Fitting a nanobody to a tryptophan-bearing face of a PARP-type domain

An exposed tryptophan is a demanding thing to cover: its broad ring favors nonpolar company, while its ring NH can donate a hydrogen bond. This site, on a PARP-type domain-containing protein from Candidatus Rokubacteria bacterium, presents tryptophans on strands bordered by charged loops. Our binder, a nanobody, has to accommodate both kinds of chemistry.

The target sequence is: MDEDVARQLIHQKLHEGRLPRSRAVDIWVAPGDGQVCDGCGTAIARKQQIVWGIATRDRTSLQFHEDCFQIWDAERLVLAPREPDGGKSPA

The starting nanobody is: QVQLQESGGGLVQAGGSLRLSCAASGNTSGIFIMGWYRQAPGKEREFVAAIQTGGRTLYADSVKGRFTISRDNAKNTVYLQMNSLKPEDTAVYYCASGSLRYWGQGTQVTVSS

The predicted pose of the binder on its target:
């Protein structure tokens, strides 16, 4: 997948709420085996690495190519987390 | 603090089956992924299988089609069903969690010819 195309797809999914904006925890890296990337929608091949994680706010299961994980992690920060006022620190 | 306790290891003939269990206890609120690694004598520890609370699974190529990982979320327990065992599966099997921060003590699996 072309990196620019993957970035556009991930950006759109973030805008549409189809990917979480909270950070990932419980991260695992292992060889892929055809799993579908949550970012770009294409397969994670056996010669590639899969990144698993769990989004902190809604506990969404995440599955990415390494590149798509980095793109997602950067793009969610650019969109600035829109923390609900009820969950916002008073400071 | 999370404790991981493996069980189910043992001696089995090639072609046989074993089922490993790993129960997590303690402060498990941040534990969503659990899995198995194994280490044979003189070799580096290698990934075997992992499962998320949502049910997604991941397997090493060497065990795909023969091993099945499953999870009981209510018990914070994962299982590894190992079928068609080969002598090369002989290893200490370790349960892991918390981004590989927590490890069990290991359970020995020995596959004889």

All structures and binding effects here are computed, with no experimental measurement behind them. Residues are numbered sequentially along each chain, without an antibody numbering scheme, and every substitution is in the binder.

At the start, the binder's CDR1 loop lies against target D26, its framework residues Y37 and F47 touch target W28, and its CDR2 covers target W52. Each design is built on, and compared with, the best design so far.

What do G35->H in CDR1 and S97->R in CDR3 do together? Prediction: the pair is expected to hurt. Both original residues only graze target W28, and the variant has no reliable pose. The larger side chains may crowd the ring, though either could be responsible.

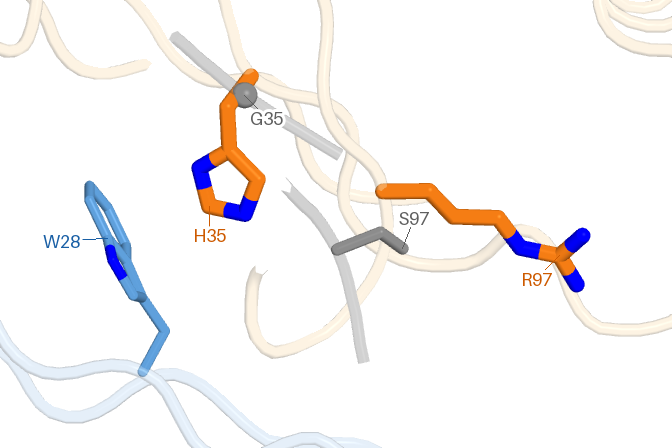
G35->H and S97->R near target W28, with old side chains gray, new ones orange and target residues blue. Here and below, any dashes link polar atoms that lie close in one sampled model; the discussion ignores those that don't recur across predictions.

How about R56->V in CDR2 with A96->G in CDR3? Prediction: the modelled interaction gets stronger, and both substitutions are carried forward. Binder R56 made a salt bridge with target D38, hydrogen-bonded to S61 and lay against W52 and Q63. Valine keeps only the W52 contact, while position 96 skims target W28 before and after. The lost contacts do not explain a gain. A compact nonpolar group may suit the ring, but neither substitution is tested alone.

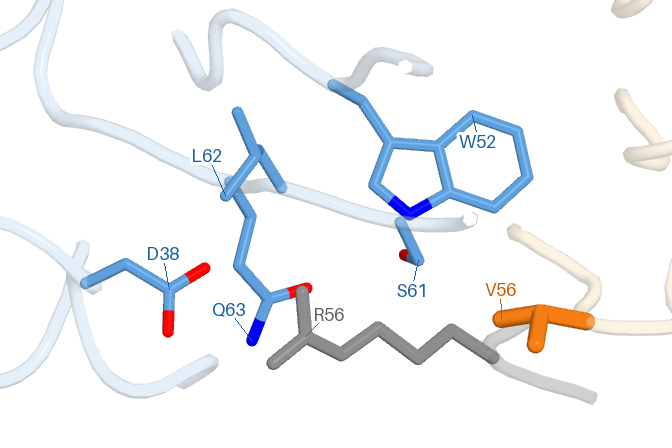
R56->V with target D38, W52, S61 and Q63.

What if CDR2 takes I51->A and L58->I? Prediction: this design is less likely to bind, by the model. Binder L58 rested on target W52, which I51 hardly reached, and the complex is now uncertain. Branching closer to the backbone could spoil the fit at 58, or alanine could weaken the loop's support.

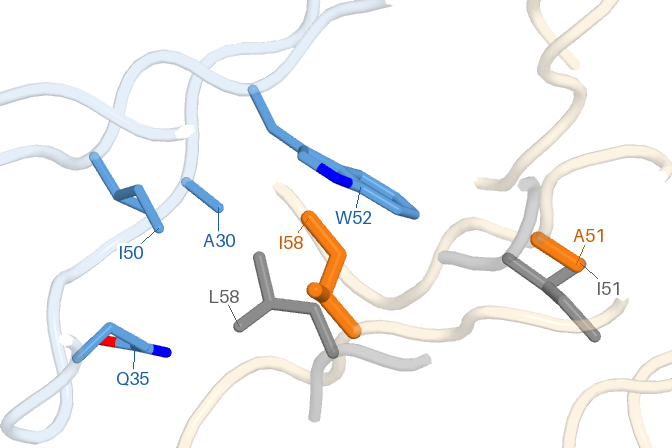
L58->I and I51->A with target I50 and W52.

And L58->G by itself? Prediction: it is far inferior by the score. Glycine removes the side chain that lay on target W52, and no dependable pose remains. Leucine probably supplies useful nonpolar cover, and glycine may also loosen the backbone.

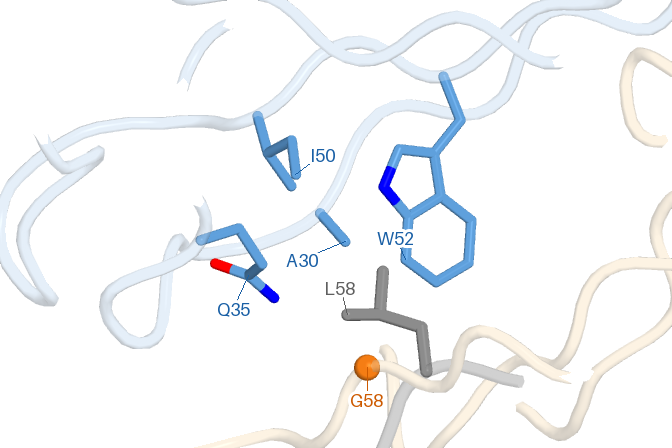
L58->G with target A30, Q35, I50 and W52.

What comes of M34->D in CDR1 with T57->Q in CDR2? Prediction: the modelled interaction gets much weaker. Binder M34 and T57 had only marginal contact with target W28 and W52, respectively, yet the variant cannot be placed with confidence. Position 34 usually points into a nanobody's core, so a buried charge is a plausible cause.

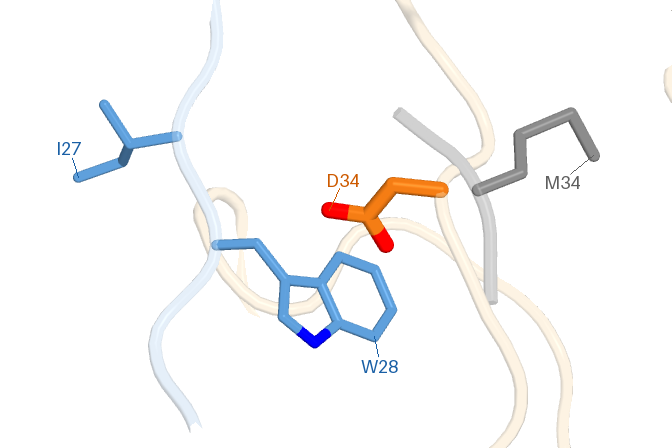
M34->D, laid onto the earlier design's pose, with target I27 and W28.

Next, what about Q52->L in CDR2 with S97->F in CDR3? Prediction: they are expected to hurt badly. Binder Q52 lay against target W52 and hydrogen-bonded to target S61, a bond leucine cannot make. Phenylalanine adds bulk where serine just brushed target W28. Either might explain why no clear pose emerges.

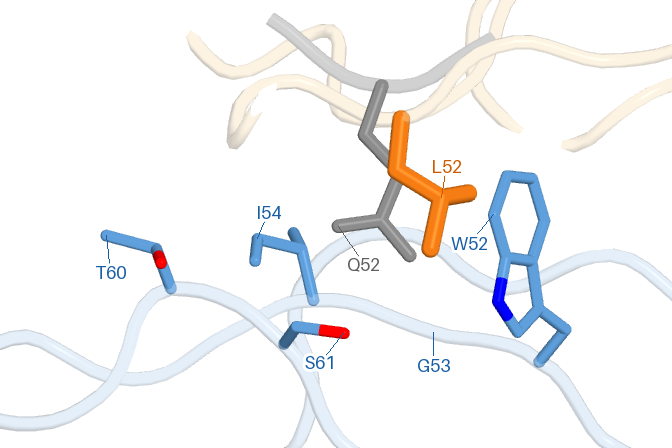
Q52->L, laid onto the earlier design's pose, with target W52, G53, I54 and S61.

Does T57->M change anything? Prediction: the design comes out about level, so T57 stays. Threonine and methionine both sit at the fringe of target W52, which suggests that this side chain contributes little to the interface.

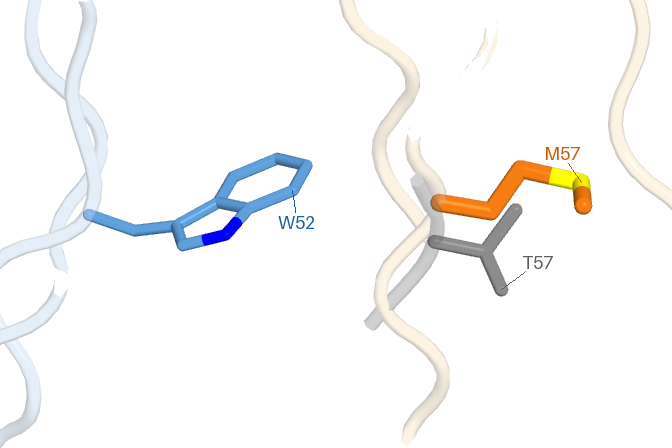
T57->M beside target W52.

How does Q52->V fare with L100->I in CDR3? Prediction: binding becomes much less likely, by the model. Binder Q52 loses the amide that bonded to target S61, L100 had been touching target W28, and the new arrangement is unresolved. Both nonpolar replacements at 52 accompany large losses, hinting that the amide matters, though each comes with another substitution.

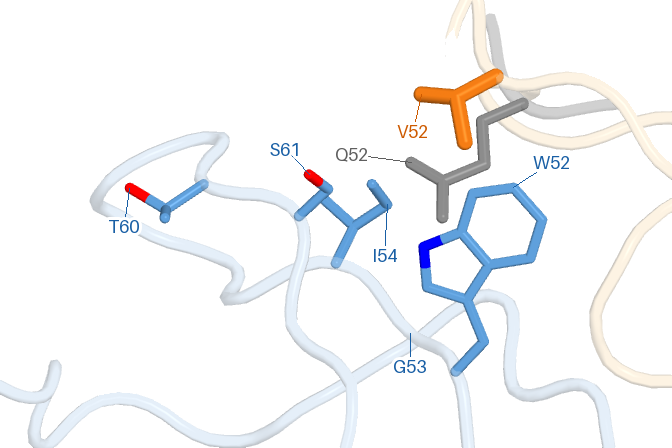
Q52->V with target W52, G53, I54 and S61.

What does G35->D do alone? Prediction: the modelled interaction weakens sharply. Glycine lay just within reach of target W28, and aspartate leaves no trustworthy pose. This isolates position 35 as sensitive, perhaps because any side chain intrudes on the space the ring needs.

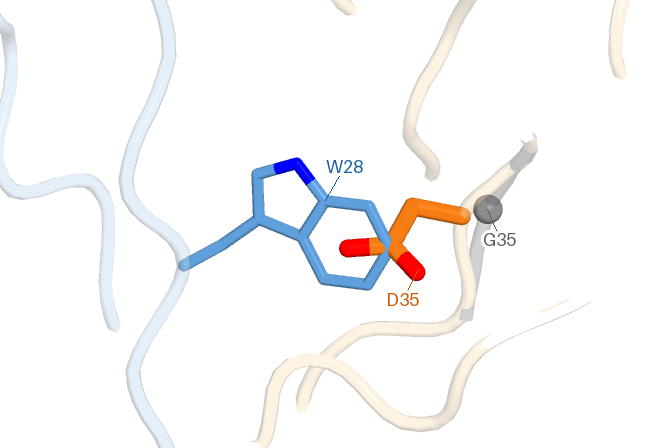
G35->D, laid onto the earlier design's pose, beside target W28.

What happens with I33->S in CDR1? Prediction: it is expected to help greatly, and this becomes the best design so far. Isoleucine pressed against target D26, I27, W28, W52 and G53. Serine keeps the backbone hydrogen bond to D26 and trades that packing for hydrogen bonds to D26 and W28. A small hydroxyl seems better matched to the carboxylate and ring NH than a branched hydrocarbon.

The surrounding interface shifts too. Binder L58 gains contact with target I50, and binder S99 exchanges a backbone hydrogen bond to target D26 for one between its backbone and that of I27. Binder Y37 loses its bond to the target V29 backbone, and binder F47 leaves target P31.

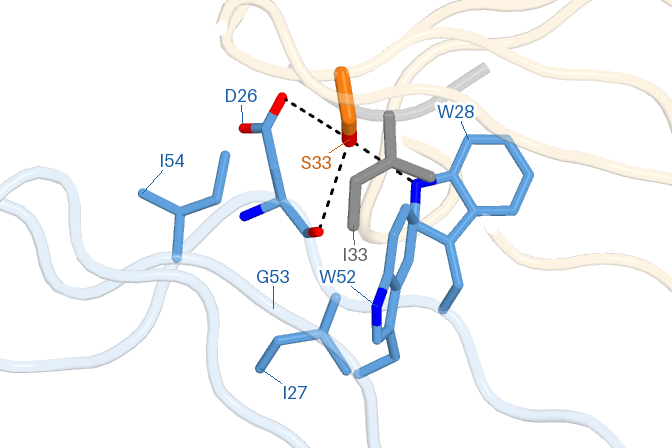
I33->S with target D26, I27, W28, W52 and G53.

What about S33->D together with G96->L? Prediction: the result is far inferior by the score, with no convincing pose. Binder S33 bonded to target D26 and W28, and aspartate would bring a like charge next to D26. Leucine could also crowd W28, which G96 only skirted.

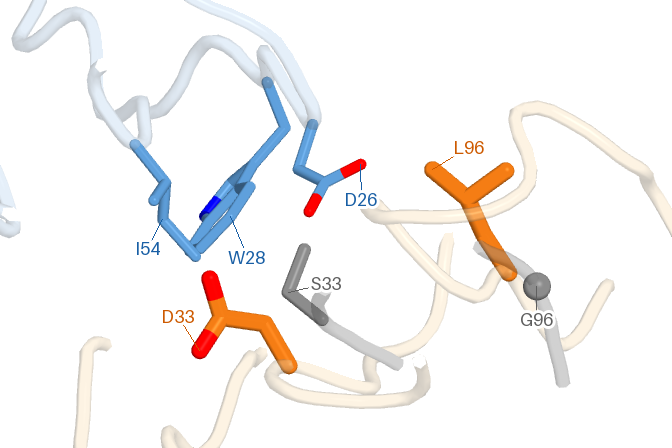
S33->D and G96->L with target D26, W28 and I54.

How do F32->R and S33->V perform in CDR1? Prediction: the model finds this design far less likely to bind. Binder F32 nestled against target V25, D26, I54 and R59, with a backbone bond to D26. Arginine might be repelled by R59, and valine lacks serine's hydroxyl. With the pose in doubt, the two effects cannot be separated.

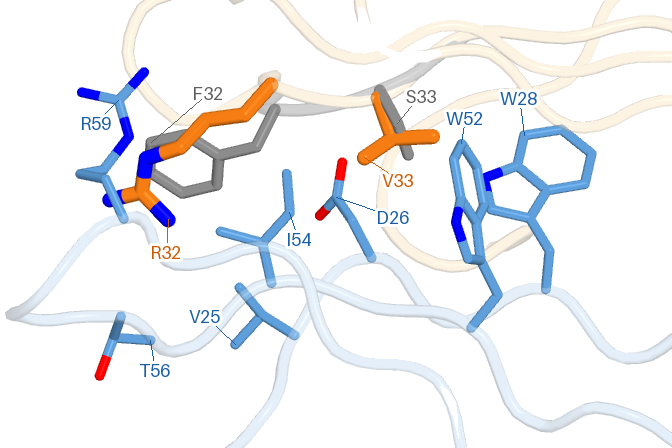
F32->R and S33->V, laid onto the earlier design's pose, with target V25, D26, W28, I54 and R59.

What is the effect of L100->Q alone? Prediction: the modelled interaction is essentially unchanged, and the substitution is not kept. By now binder L100 has no consistent target contact, and glutamine finds none either. Neighboring S99 gains a hydrogen bond to the target D26 backbone, without evident benefit.

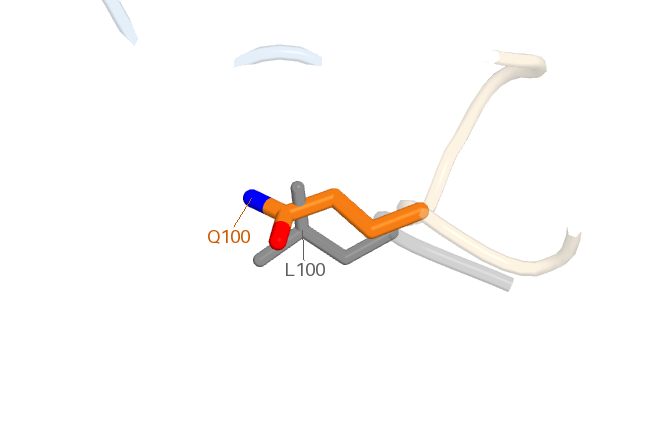
L100->Q, with no target residue close enough to be drawn.

How does G35->L do with S99->Q in CDR3? Prediction: a large loss in binding is expected. Binder S99 hydrogen-bonded to the target I27 backbone, and the longer glutamine may overshoot it. Leucine also fills the space G35 left beside target W28. The model settles on no firm pose.

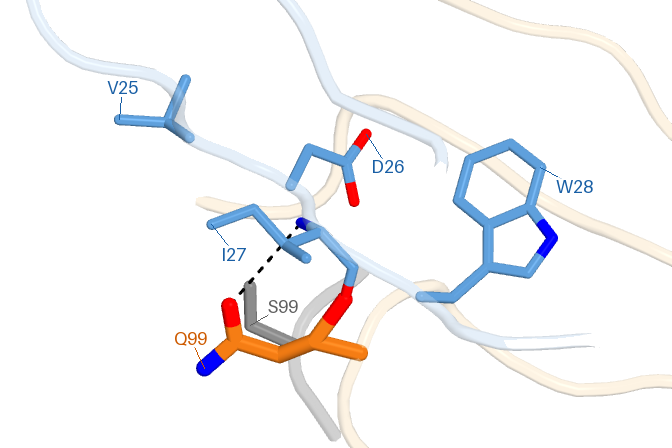
S99->Q with target V25, D26, I27 and W28.

What if G96->A is combined with L100->Q? Prediction: this design is superior by the score, and both substitutions are kept. The restored alanine sits against target W28, which glycine scarcely reached, and binder Q100 now hydrogen-bonds to the target I27 backbone. Binder S99 gains a bond to the target D26 backbone, while binder F32 loses contact with target I54. Since L100->Q alone was neutral, the gain points to alanine, possibly in cooperation with glutamine.

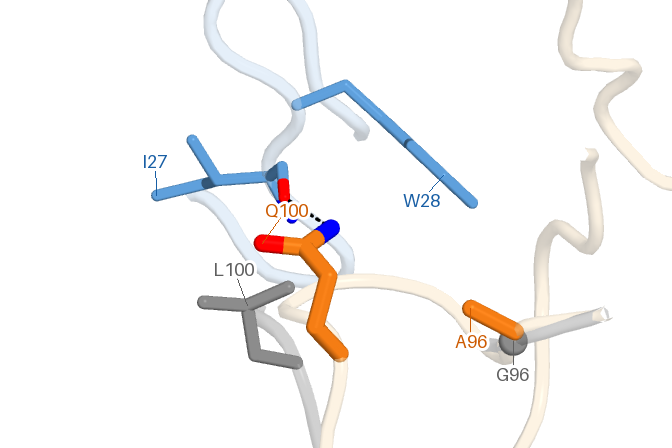
G96->A and L100->Q with target I27 and W28.

What follows from G30->N and G35->L in CDR1? Prediction: the modelled interaction is much weaker. These glycines lay at the margins of target D26 and W28, respectively, and the variant has no credible pose. Crowding at 35 would fit the earlier results, though asparagine may contribute.

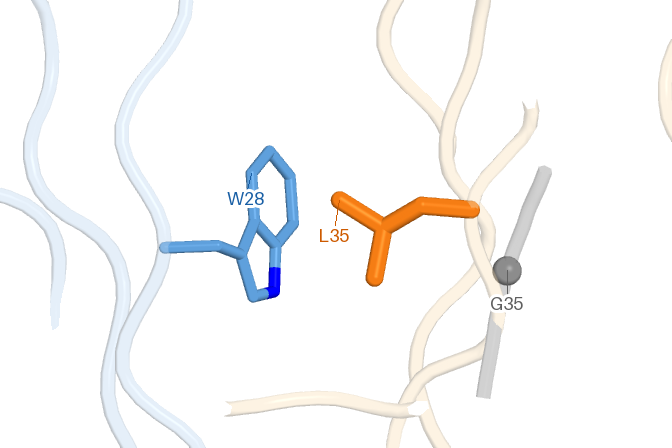
G35->L beside target W28.

And I31->A in CDR1 paired with G35->L? Prediction: the pair is expected to hurt severely. Binder I31 hardly touched target D26, G35 hardly touched target W28, and again the pose is uncertain. Every design with a side chain at 35 loses ground, making leucine the likelier cause.

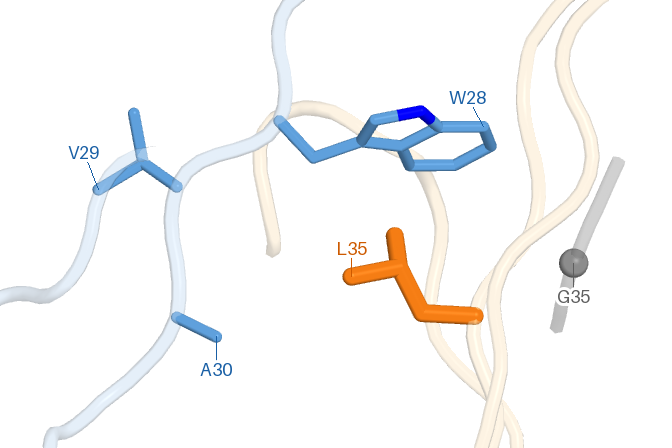
G35->L with target W28, V29 and A30.

The best design overall carries I33->S, R56->V and L100->Q, with position 96 back at alanine. It is far superior to the start by the score, and its interface is predicted with confidence.

Its sequence is: QVQLQESGGGLVQAGGSLRLSCAASGNTSGIFSMGWYRQAPGKEREFVAAIQTGGVTLYADSVKGRFTISRDNAKNTVYLQMNSLKPEDTAVYYCASGSQRYWGQGTQVTVSS

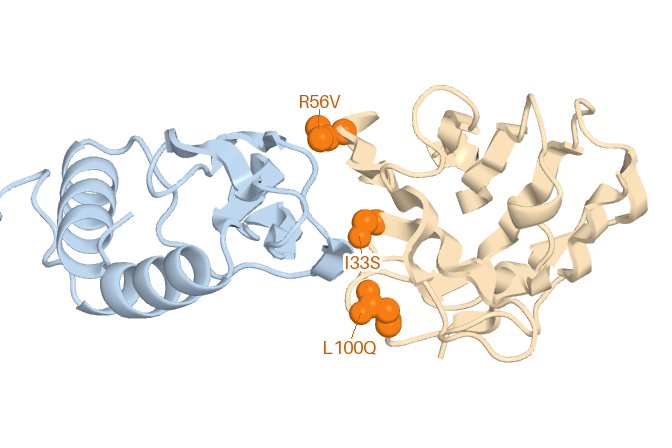
The whole final complex, with the target pale blue, the binder pale orange and side chains that differ from the start as orange spheres.

So what does this target want? Around target W28, the predictions favor aromatic cover from binder Y37 and F47, a small methyl group at 96 and glycine at 35. The clearest gain comes from serine at 33, which hydrogen-bonds to target D26 and W28. Beside it, binder F32 covers target V25, D26 and R59, while the polar binder residues S99 and Q100 engage the target backbone around I27.

Around target W52, the predictions favor nonpolar contact from binder A50, V56 and L58, plus glutamine at 52 to hydrogen-bond with target S61 and the G53 backbone. At the edge, binder D61 and K64 form modelled salt bridges with target R46 and D33, respectively, although no design tests them.

The predictions argue most directly against aspartate at 35, and probably any side chain there, and against stripping away L58. Paired substitutions also suggest, less firmly, avoiding bulk at 96, 97 and 99, new charges at 32 to 34, and nonpolar replacements for Q52.